# Tuning a nanobody against the RNA polymerase subunit RPABC1

The target is RPABC1 from Tubulinosematidae, a subunit shared by RNA polymerases I, II and III: MVEKAQSFYLKRKTVLEILHERGYFVPESELEQTYSDFLNAFVSTNQLEQIYKSNNKAIFVVFNEEQKLSVKAARMILENAKSYNINNVLIVVQEGHSHQVNDLIKDYKEIKVEIFKEKEVLFNVIKHELVPKHRIMSDEEKAHFLEKNRVMVEQLPQIMIDDIVARYYGAKRGDLFEIIRKGENGEVSYYYRITQ

The starting binder is a nanobody of 117 residues: DVQLVESGGGVVQPGGSLRLSCVASGYDVYGLSVGWYRQAPGKEREKVAHINRADNTQYADSAKGRFTISRDESKNTVYLQMNSLRPEDTAAYYCRARKRLATSAYWGQGTLVTVSS

The two are predicted to dock like this:
């Protein structure tokens, strides 16, 4: 119980940070929740599903307790998202999902579904700290950048859409990342990669 | 370990502008989620603007369209540009920063903004 609660706390805390960095509103009390505060709340609520919003979108977040996400569970999650009129779904699974889940997702064209394994979430805490800072440029920023620098997207280095950093930020094909490196002297260098 | 120093406060007439600065030391400002908060005498402290590590911004309704938060990595600084200032914007303004996954935050000492004729 305590070991499962600690693992869930870390997964949840990491997912909330991801959502915050993607621009979703996550209350400071949730982002800064200590393990002790979490245990008190979790025992009384047992909350495995939550909705978070930004100015123009919402995301339905589900922590699935099955070893592999079943078609039945996936259908329930997607039907709930549909009933909430939410077009973004993020599911944390323990080990993966059944093949039939991939086919099911195709039936929900209006919903962007992301599935993260528990390992990927827990491991991302460590790896993200070792990666230079990334951000997705707005469409306006991207257009201005390409025009000002007289560069076509085909001339830019790529980041693959299944790259763990691209997945961390929920990137779509065509998103332009601005990457910021700080040198030994404190000098700042900017690099750009297009998501493929 | 992280220290935040605000500056740029002062007295300004209604309709005027001020730019507040929050200089961070001991940590890279791009590694921080940074917010500006204000507290008028006798009132509760309120969040005014926020910029996360990916430069996504959020504003309180009272600030939308008038205030802009931004970050400059080369100066390790976060700014709050305040335009069209009103008497009700009079407050002490505080910078607050949080590291990724932290359960606590760092505060600056504050800078006073007074909007009066």
């Amino acid at each position: 119980m305590v070991e499962k609660a600690q693992s869930f706390y870390l997964k949840r805390k990491t997912v909330l940070e991801i959502l915050h960095e993607r621009g979703y509103f996550v209350p400071e009390s949730e982002l800064e929740q200590t393990y002790s505060d979490f245990l008190n709340a979790f025992v009384s609520t047992n909350q495995l599903e939550q909705i978070y919003k930004s100015n123009n979108k919402a995301i339905f977040v589900v922590f699935n307790e099955e070893q592999k996400l079943s078609v039945k569970a996936a259908r329930m999650i997607l039907e709930n998202a549909k009933s909430y009129n939410i077009n973004n779904v993020l599911i944390v699974v323990q080990e993966g999902h059944s093949h039939q889940v991939n086919d099911l997702i195709k039936d929900y064209k209006e919903i962007k579904v992301e599935i993260f394994k528990e390992k990927e979430v827990l491991f991302n805490v460590i790896k993200h700290e070792l990666v230079p800072k990334h951000r997705i440029m707005s469409d306006e920023e991207k257009a201005h950048f390409l025009e000002k620098n007289r560069v076509m997207v085909e001339q830019l280095p790529q980041i693959m859409i299944d790259d763990i950093v691209a997945r961390y930020y929920g990137a779509k094909r065509g998103d332009l990342f601005e990457i910021i490196r700080k040198g030994e002297n404190g000098e700042v260098s900017y690099y750009y990669r297009i998501t493929q | 370990d992280v220290q935040l120093v605000e500056s740029g406060g002062g007295v300004v007439q209604p309709g005027g502008s001020l730019r507040l600065s929050c200089v961070a030391s001991g940590y890279d400002v791009y590694g921080l989620s940074v917010g500006w908060y204000r507290q008028a005498p006798g009132k509760e402290r309120e969040k005014v603007a926020h910029i996360n590590r990916a430069d996504n911004t959020q504003y309180a309704d009272s600030a939308k369209g008038r205030f802009t938060i931004s970050r400059d990595e080369s100066k390790n600084t976060v700014y709050l540009q305040m335009n069209s200032l009103r008497p009700e914007d009079t407050a002490a303004y505080y910078c607050r920063a949080r590291k990724r996954l932290a359960t606590s935050a760092y505060w600056g000492q504050g800078t006073l903004v007074t909007v009066s004729s």

Residues are numbered sequentially along each chain, not by an antibody scheme. The site centres on a helical, glutamate-rich face of the target, with E17, H20 and E21 on one side of the G23 loop and E28 and E32 on the other. Nearby strands carry the basic residues K133, R135 and K182.

Every structure and effect here is a computer prediction, and nothing has been measured in a lab. Each mutant is made from, and compared with, the current lead: the best design so far, initially the starting nanobody.

## CDR2 and CDR3 across the helical face

What does Q58->F do in the binder's CDR2? It is predicted to be very damaging. Q58 only grazes target G23, Y24 and F25, whereas the phenylalanine rests against G23. Over in CDR3, binder L101 loses its backbone hydrogen bond to target K13. The ring may shift how the nanobody sits, but the local contacts do not explain so large a drop. Q58 stays.

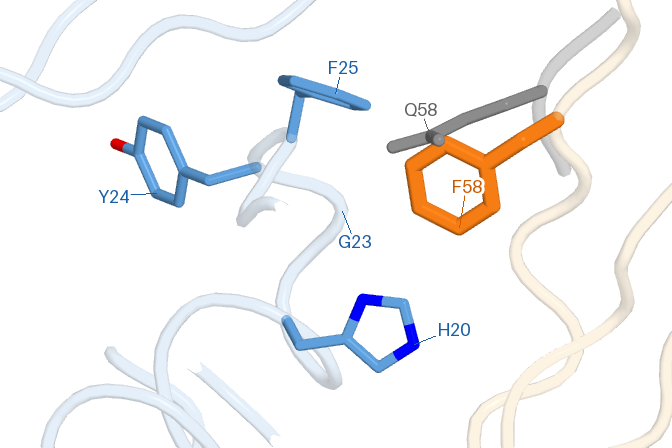
Q58->F beside target H20, G23, Y24 and F25, with the old side chain in gray, the new one in orange and target residues in blue. In every panel, a dashed line is a polar contact in that particular model; only those that persist from model to model count as bonds in the text.

How does A102->N fare in CDR3? This mutant scores far below the current lead. The alanine lies lightly against target K13, L31 and E32, and with asparagine there is no reliable bound structure. A larger, polar side chain plausibly crowds this spot or disturbs the loop, so the alanine is kept.

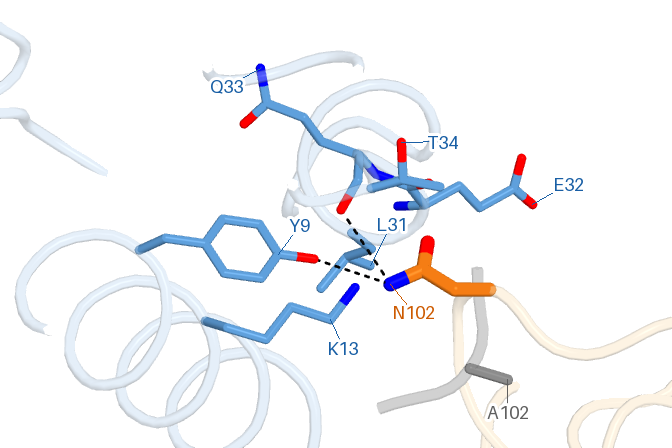
A102->N near target K13, L31 and E32.

What follows from R98->V, also in CDR3? It is expected to hurt badly. R98 forms salt bridges with target E17 and E32 and lies along E32, while the valine mutant finds no dependable placement on the target. Valine has neither the reach nor the charge to link these glutamates, which probably accounts for the loss. R98 remains.

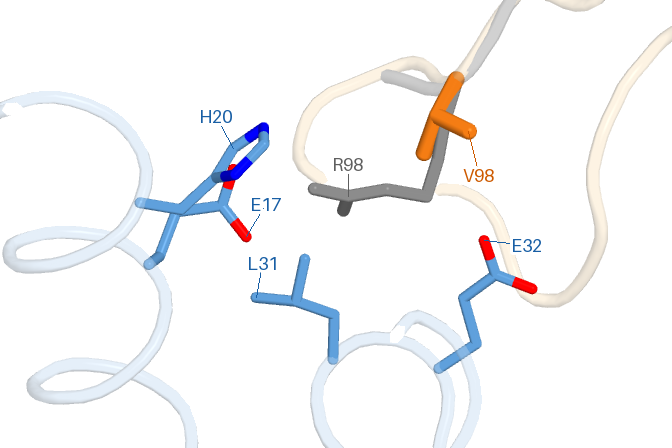
R98->V laid onto the earlier design's pose, with target E17, H20, L31 and E32.

How does CDR2 take N56->R? The result is a much poorer predicted binder and is set aside. N56 hydrogen-bonds to the backbone of target E21 and sits against G23. With arginine, the model cannot settle on a complex. Despite the acidic surface nearby, a long, flexible cation seems ill suited to a position that meets mainly backbone.

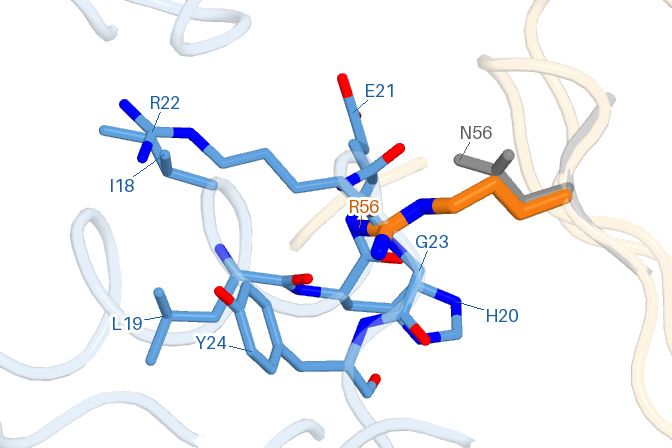
N56->R laid onto the earlier design's pose, with target H20, E21, R22 and G23.

And D55->E, one position earlier? This substitution is predicted to be harmless, with no gain either. Both aspartate and glutamate lie against target R135. Each offers a negative charge to a basic neighbour, and the extra methylene apparently matters little. The current lead keeps D55.

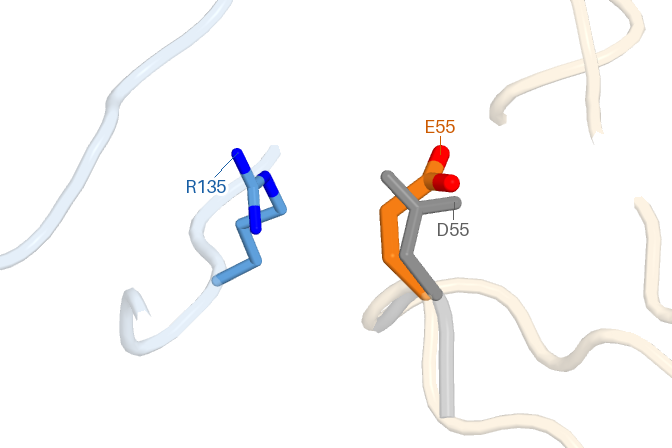
D55->E next to target R135.

## CDR3 position 100

What happens with R100->N? It is predicted to be severely harmful. R100 lies against target E17 and Y168, forms a salt bridge with E21, and hydrogen-bonds to Y168 and the backbone of V125. It thus ties together parts of the target that are distant in sequence. The asparagine mutant yields no trustworthy complex, presumably because a short, neutral amide cannot span these partners.

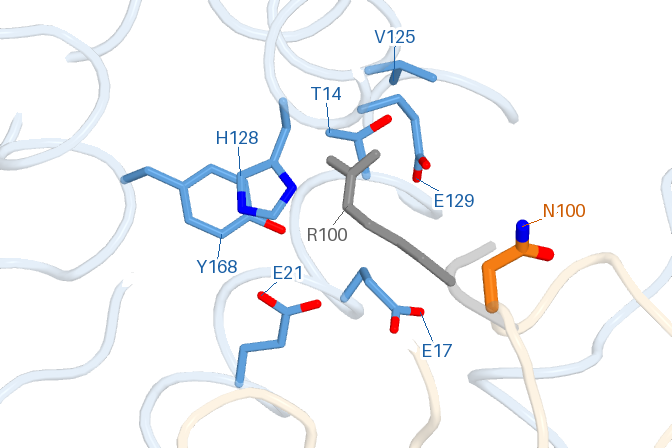
R100->N laid onto the earlier design's pose, among target E17, E21, V125, H128 and Y168.

What about R100->K? Lysine also scores far below the current lead, and its placement on the target is likewise uncertain. Positive charge alone is evidently not enough. Arginine ends in a flat guanidinium group that donates hydrogen bonds in several directions, a geometry that lysine's single amino group probably cannot reproduce.

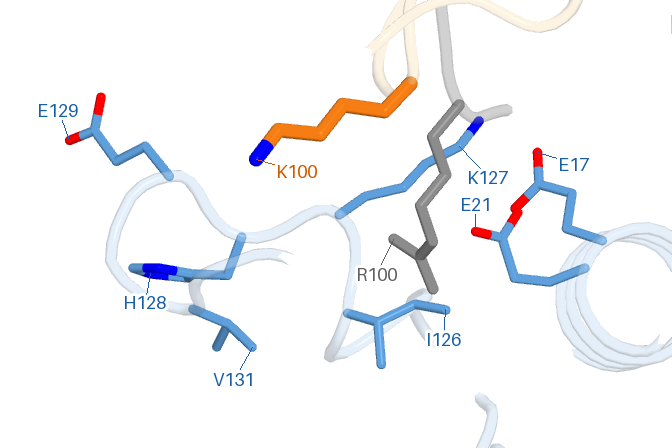
R100->K with target E17, E21, H128 and E129.

Where does R100->F land? It is expected to hurt, though less than asparagine or lysine. The ring rests on target E17, E21 and L130, but the salt bridge and hydrogen bonds of R100 are gone. Together these mutants suggest that a broad, flat group supplies part of what the position needs and that arginine's polar bonds supply the rest. R100 is retained.

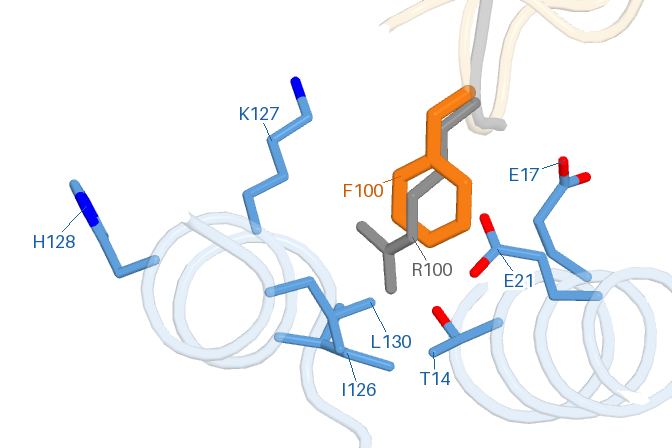
R100->F with target E17, E21, H128 and L130.

## CDR1 and its neighbouring loops

What does G31->R do in CDR1? It is predicted to be advantageous. Glycine makes no lasting contact with the target, whereas arginine reaches target E129, lying against it and hydrogen-bonding to its backbone. Elsewhere, binder Y30 gains contact with target K182, and binder E73 loses contact with target V188. The gain likely comes from engaging an unused part of the site. This mutant becomes the current lead.

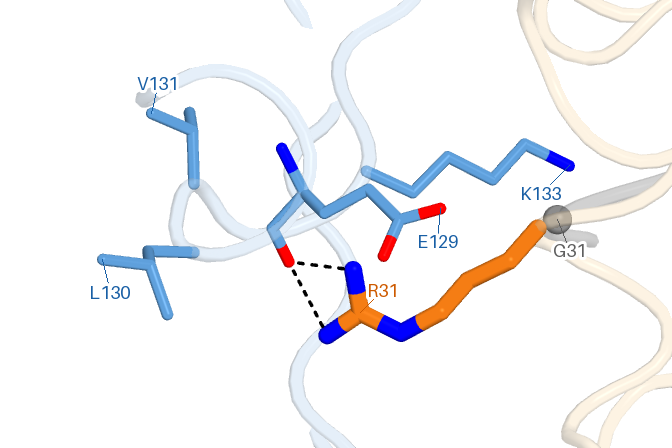
G31->R beside target E129, L130, V131 and K133.

How does A54->S in CDR2 compare? It scores level with the current lead. Alanine's methyl group touches target Y169, while serine instead hydrogen-bonds to the backbone of target E21. A small nonpolar contact and a polar one seem to be an even trade. A54 stays.

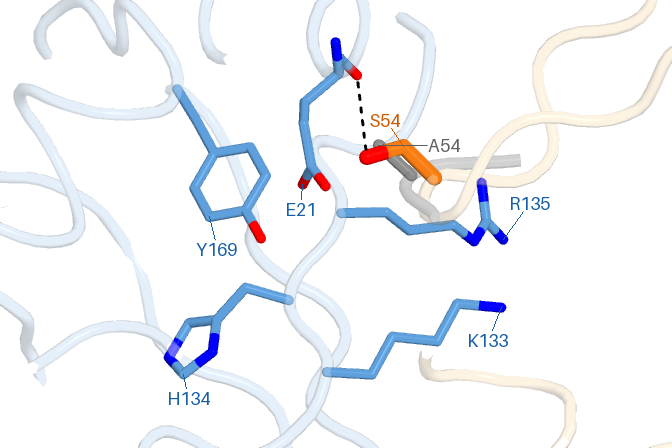
A54->S with target E21, R135 and Y169.

What comes of A102->P in CDR3? It is predicted to be highly damaging and is dropped. Proline keeps none of alanine's light contacts with target K13, L31 and E32. Its neighbours suffer too: binder R98 loses its salt bridge with target E32, and binder L101 loses both its backbone hydrogen bond to target K13 and its packing on E17. Proline restricts the backbone and lacks an amide hydrogen, so it may reshape the loop. Along with the asparagine result, this suggests that a small, ordinary residue here lets the rest of CDR3 sit properly.

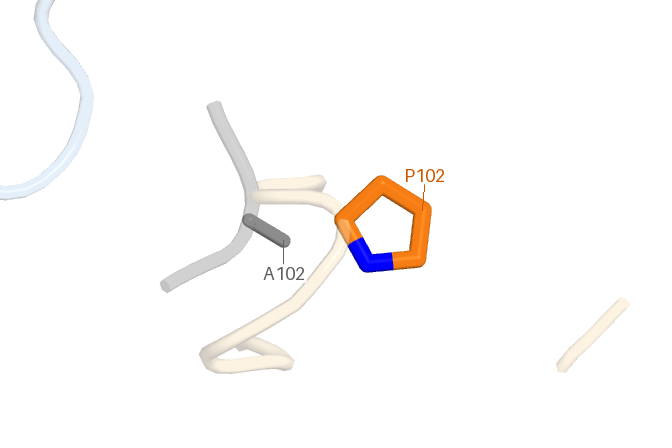
A102->P, with no target residue near enough to be drawn.

## CDR2 beside target H20 to G23

What is the effect of R53->T? It is predicted to be tolerated, without improving on the current lead. R53 forms salt bridges with target E17 and E21 and lies against E21, whereas threonine offers a hydrogen bond to E21. Binder R31 gains a hydrogen bond to the backbone of target V131, while binder D55 comes near the like-charged target E178. These shifts may cancel, and binder R98 and R100 may already satisfy the glutamates well enough. R53 is kept, though it appears replaceable.

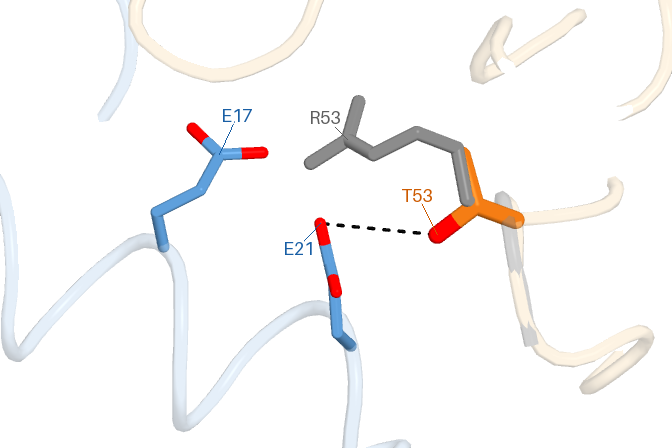
R53->T with target E17 and E21.

How does N56->H turn out? This mutant is a better predicted binder. Asparagine bonds to the backbone of target E21 and touches G23. Histidine moves the hydrogen bond to the backbone of R22 and lies against both R22 and G23. Further off, binder R53 and R100 gain salt bridges with target E129, and R100 gains a hydrogen bond to H128.

A compact polar ring seems to fit this turn in a way that arginine's long chain does not, perhaps reseating the neighbouring loops as well. The current lead now carries G31->R + N56->H.

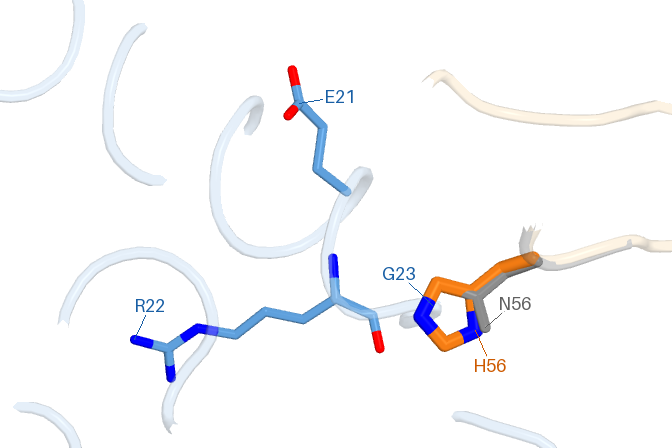
N56->H with target E21, R22 and G23.

What does N52->T change? It is expected neither to help nor to hurt. Threonine preserves asparagine's packing on target H20 but not its hydrogen bond to that residue's backbone. Binder D28 gains packing on target K182, and binder R53 loses its salt bridge with target E129. Covering H20 may be enough at this position. The current lead keeps N52.

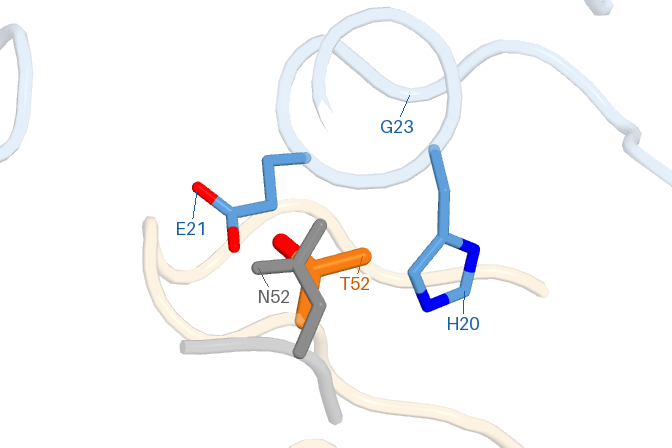
N52->T with target H20, E21 and G23.

## The E28 and E32 patch and the G23 loop

What happens at the base of CDR3 with R96->N? It is predicted to be very harmful. R96 forms salt bridges with target E28 and E32, and the asparagine mutant has no convincing bound arrangement. A shorter, uncharged side chain probably leaves this acidic patch short of a key partner. R96 stays.

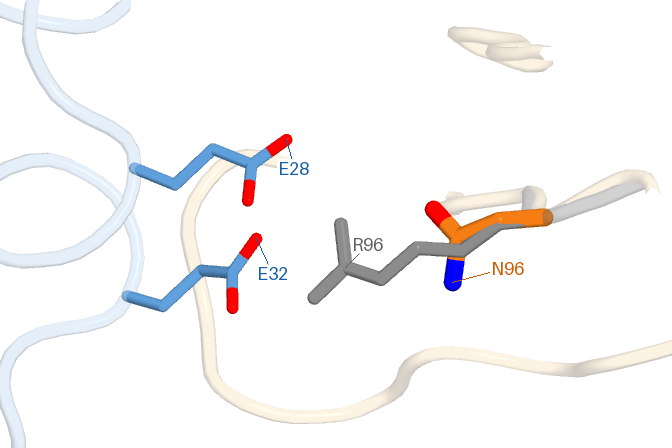
R96->N laid onto the earlier design's pose, with target E28 and E32.

How does Q58->F fare on top of G31->R + N56->H? This time it scores about the same as the current lead, and it is not adopted. As before, glutamine's faint contacts with target G23, Y24 and F25 give way to a ring resting on G23. Now the contact lost elsewhere is binder A54 against target Y169, rather than the L101 backbone bond. The added contacts in this background may steady the complex, though neither substitution alone can be credited with the tolerance. An outcome on one background need not hold on another.

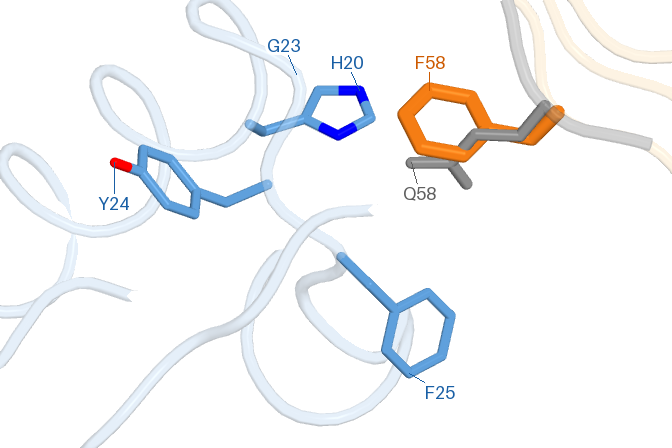
Q58->F with target H20, G23, Y24 and F25.

## The assembled interface

The best design overall carries G31->R + N56->H. It scores far above the starting nanobody, and its interface is predicted with confidence.

Its sequence is: DVQLVESGGGVVQPGGSLRLSCVASGYDVYRLSVGWYRQAPGKEREKVAHINRADHTQYADSAKGRFTISRDESKNTVYLQMNSLRPEDTAAYYCRARKRLATSAYWGQGTLVTVSS

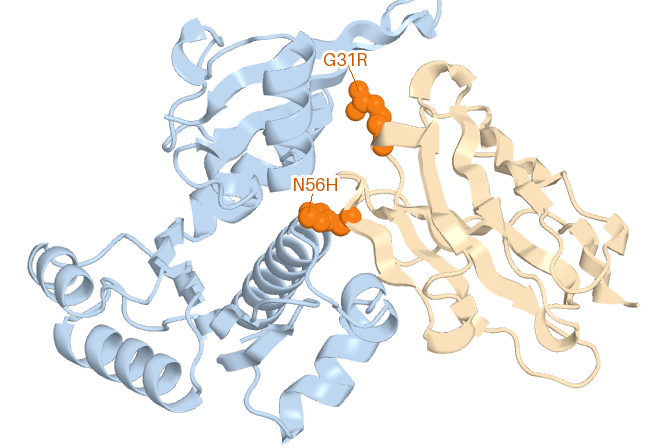
The whole final complex, with the target in pale blue, the binder in pale orange and the side chains changed by G31->R + N56->H as orange spheres.

## What this target wants from a binder

The predictions favor a CDR3 rich in arginine facing the target's glutamates. Binder R96 pairs with target E28 and E32, and R98 with E17 and E32. R100 pairs with E21 and E129 while hydrogen-bonding to H128 and Y168. Every tested replacement of these arginines scores below the current lead, even lysine at 100. Alanine is favored at binder position 102, probably because it lets the L101 backbone meet target K13 and E17.

Around this core, the predictions favor arginine at binder position 31 to reach target E129, and histidine at 56 to lie along target R22 and G23. Binder positions 52 to 55 are more forgiving: threonine at 52 or 53, serine at 54 and glutamate at 55 are each tolerated singly. Binder Y37 and K47 also meet target E28, and binder D28 pairs with target K182, but these positions are untested.

On these predictions, avoid replacing the CDR3 arginines, placing asparagine or proline at 102, or placing arginine at 56. Phenylalanine at 58 is at best neutral. Positive charge appears to pay only where the side chain's length and shape fit the partners within its reach.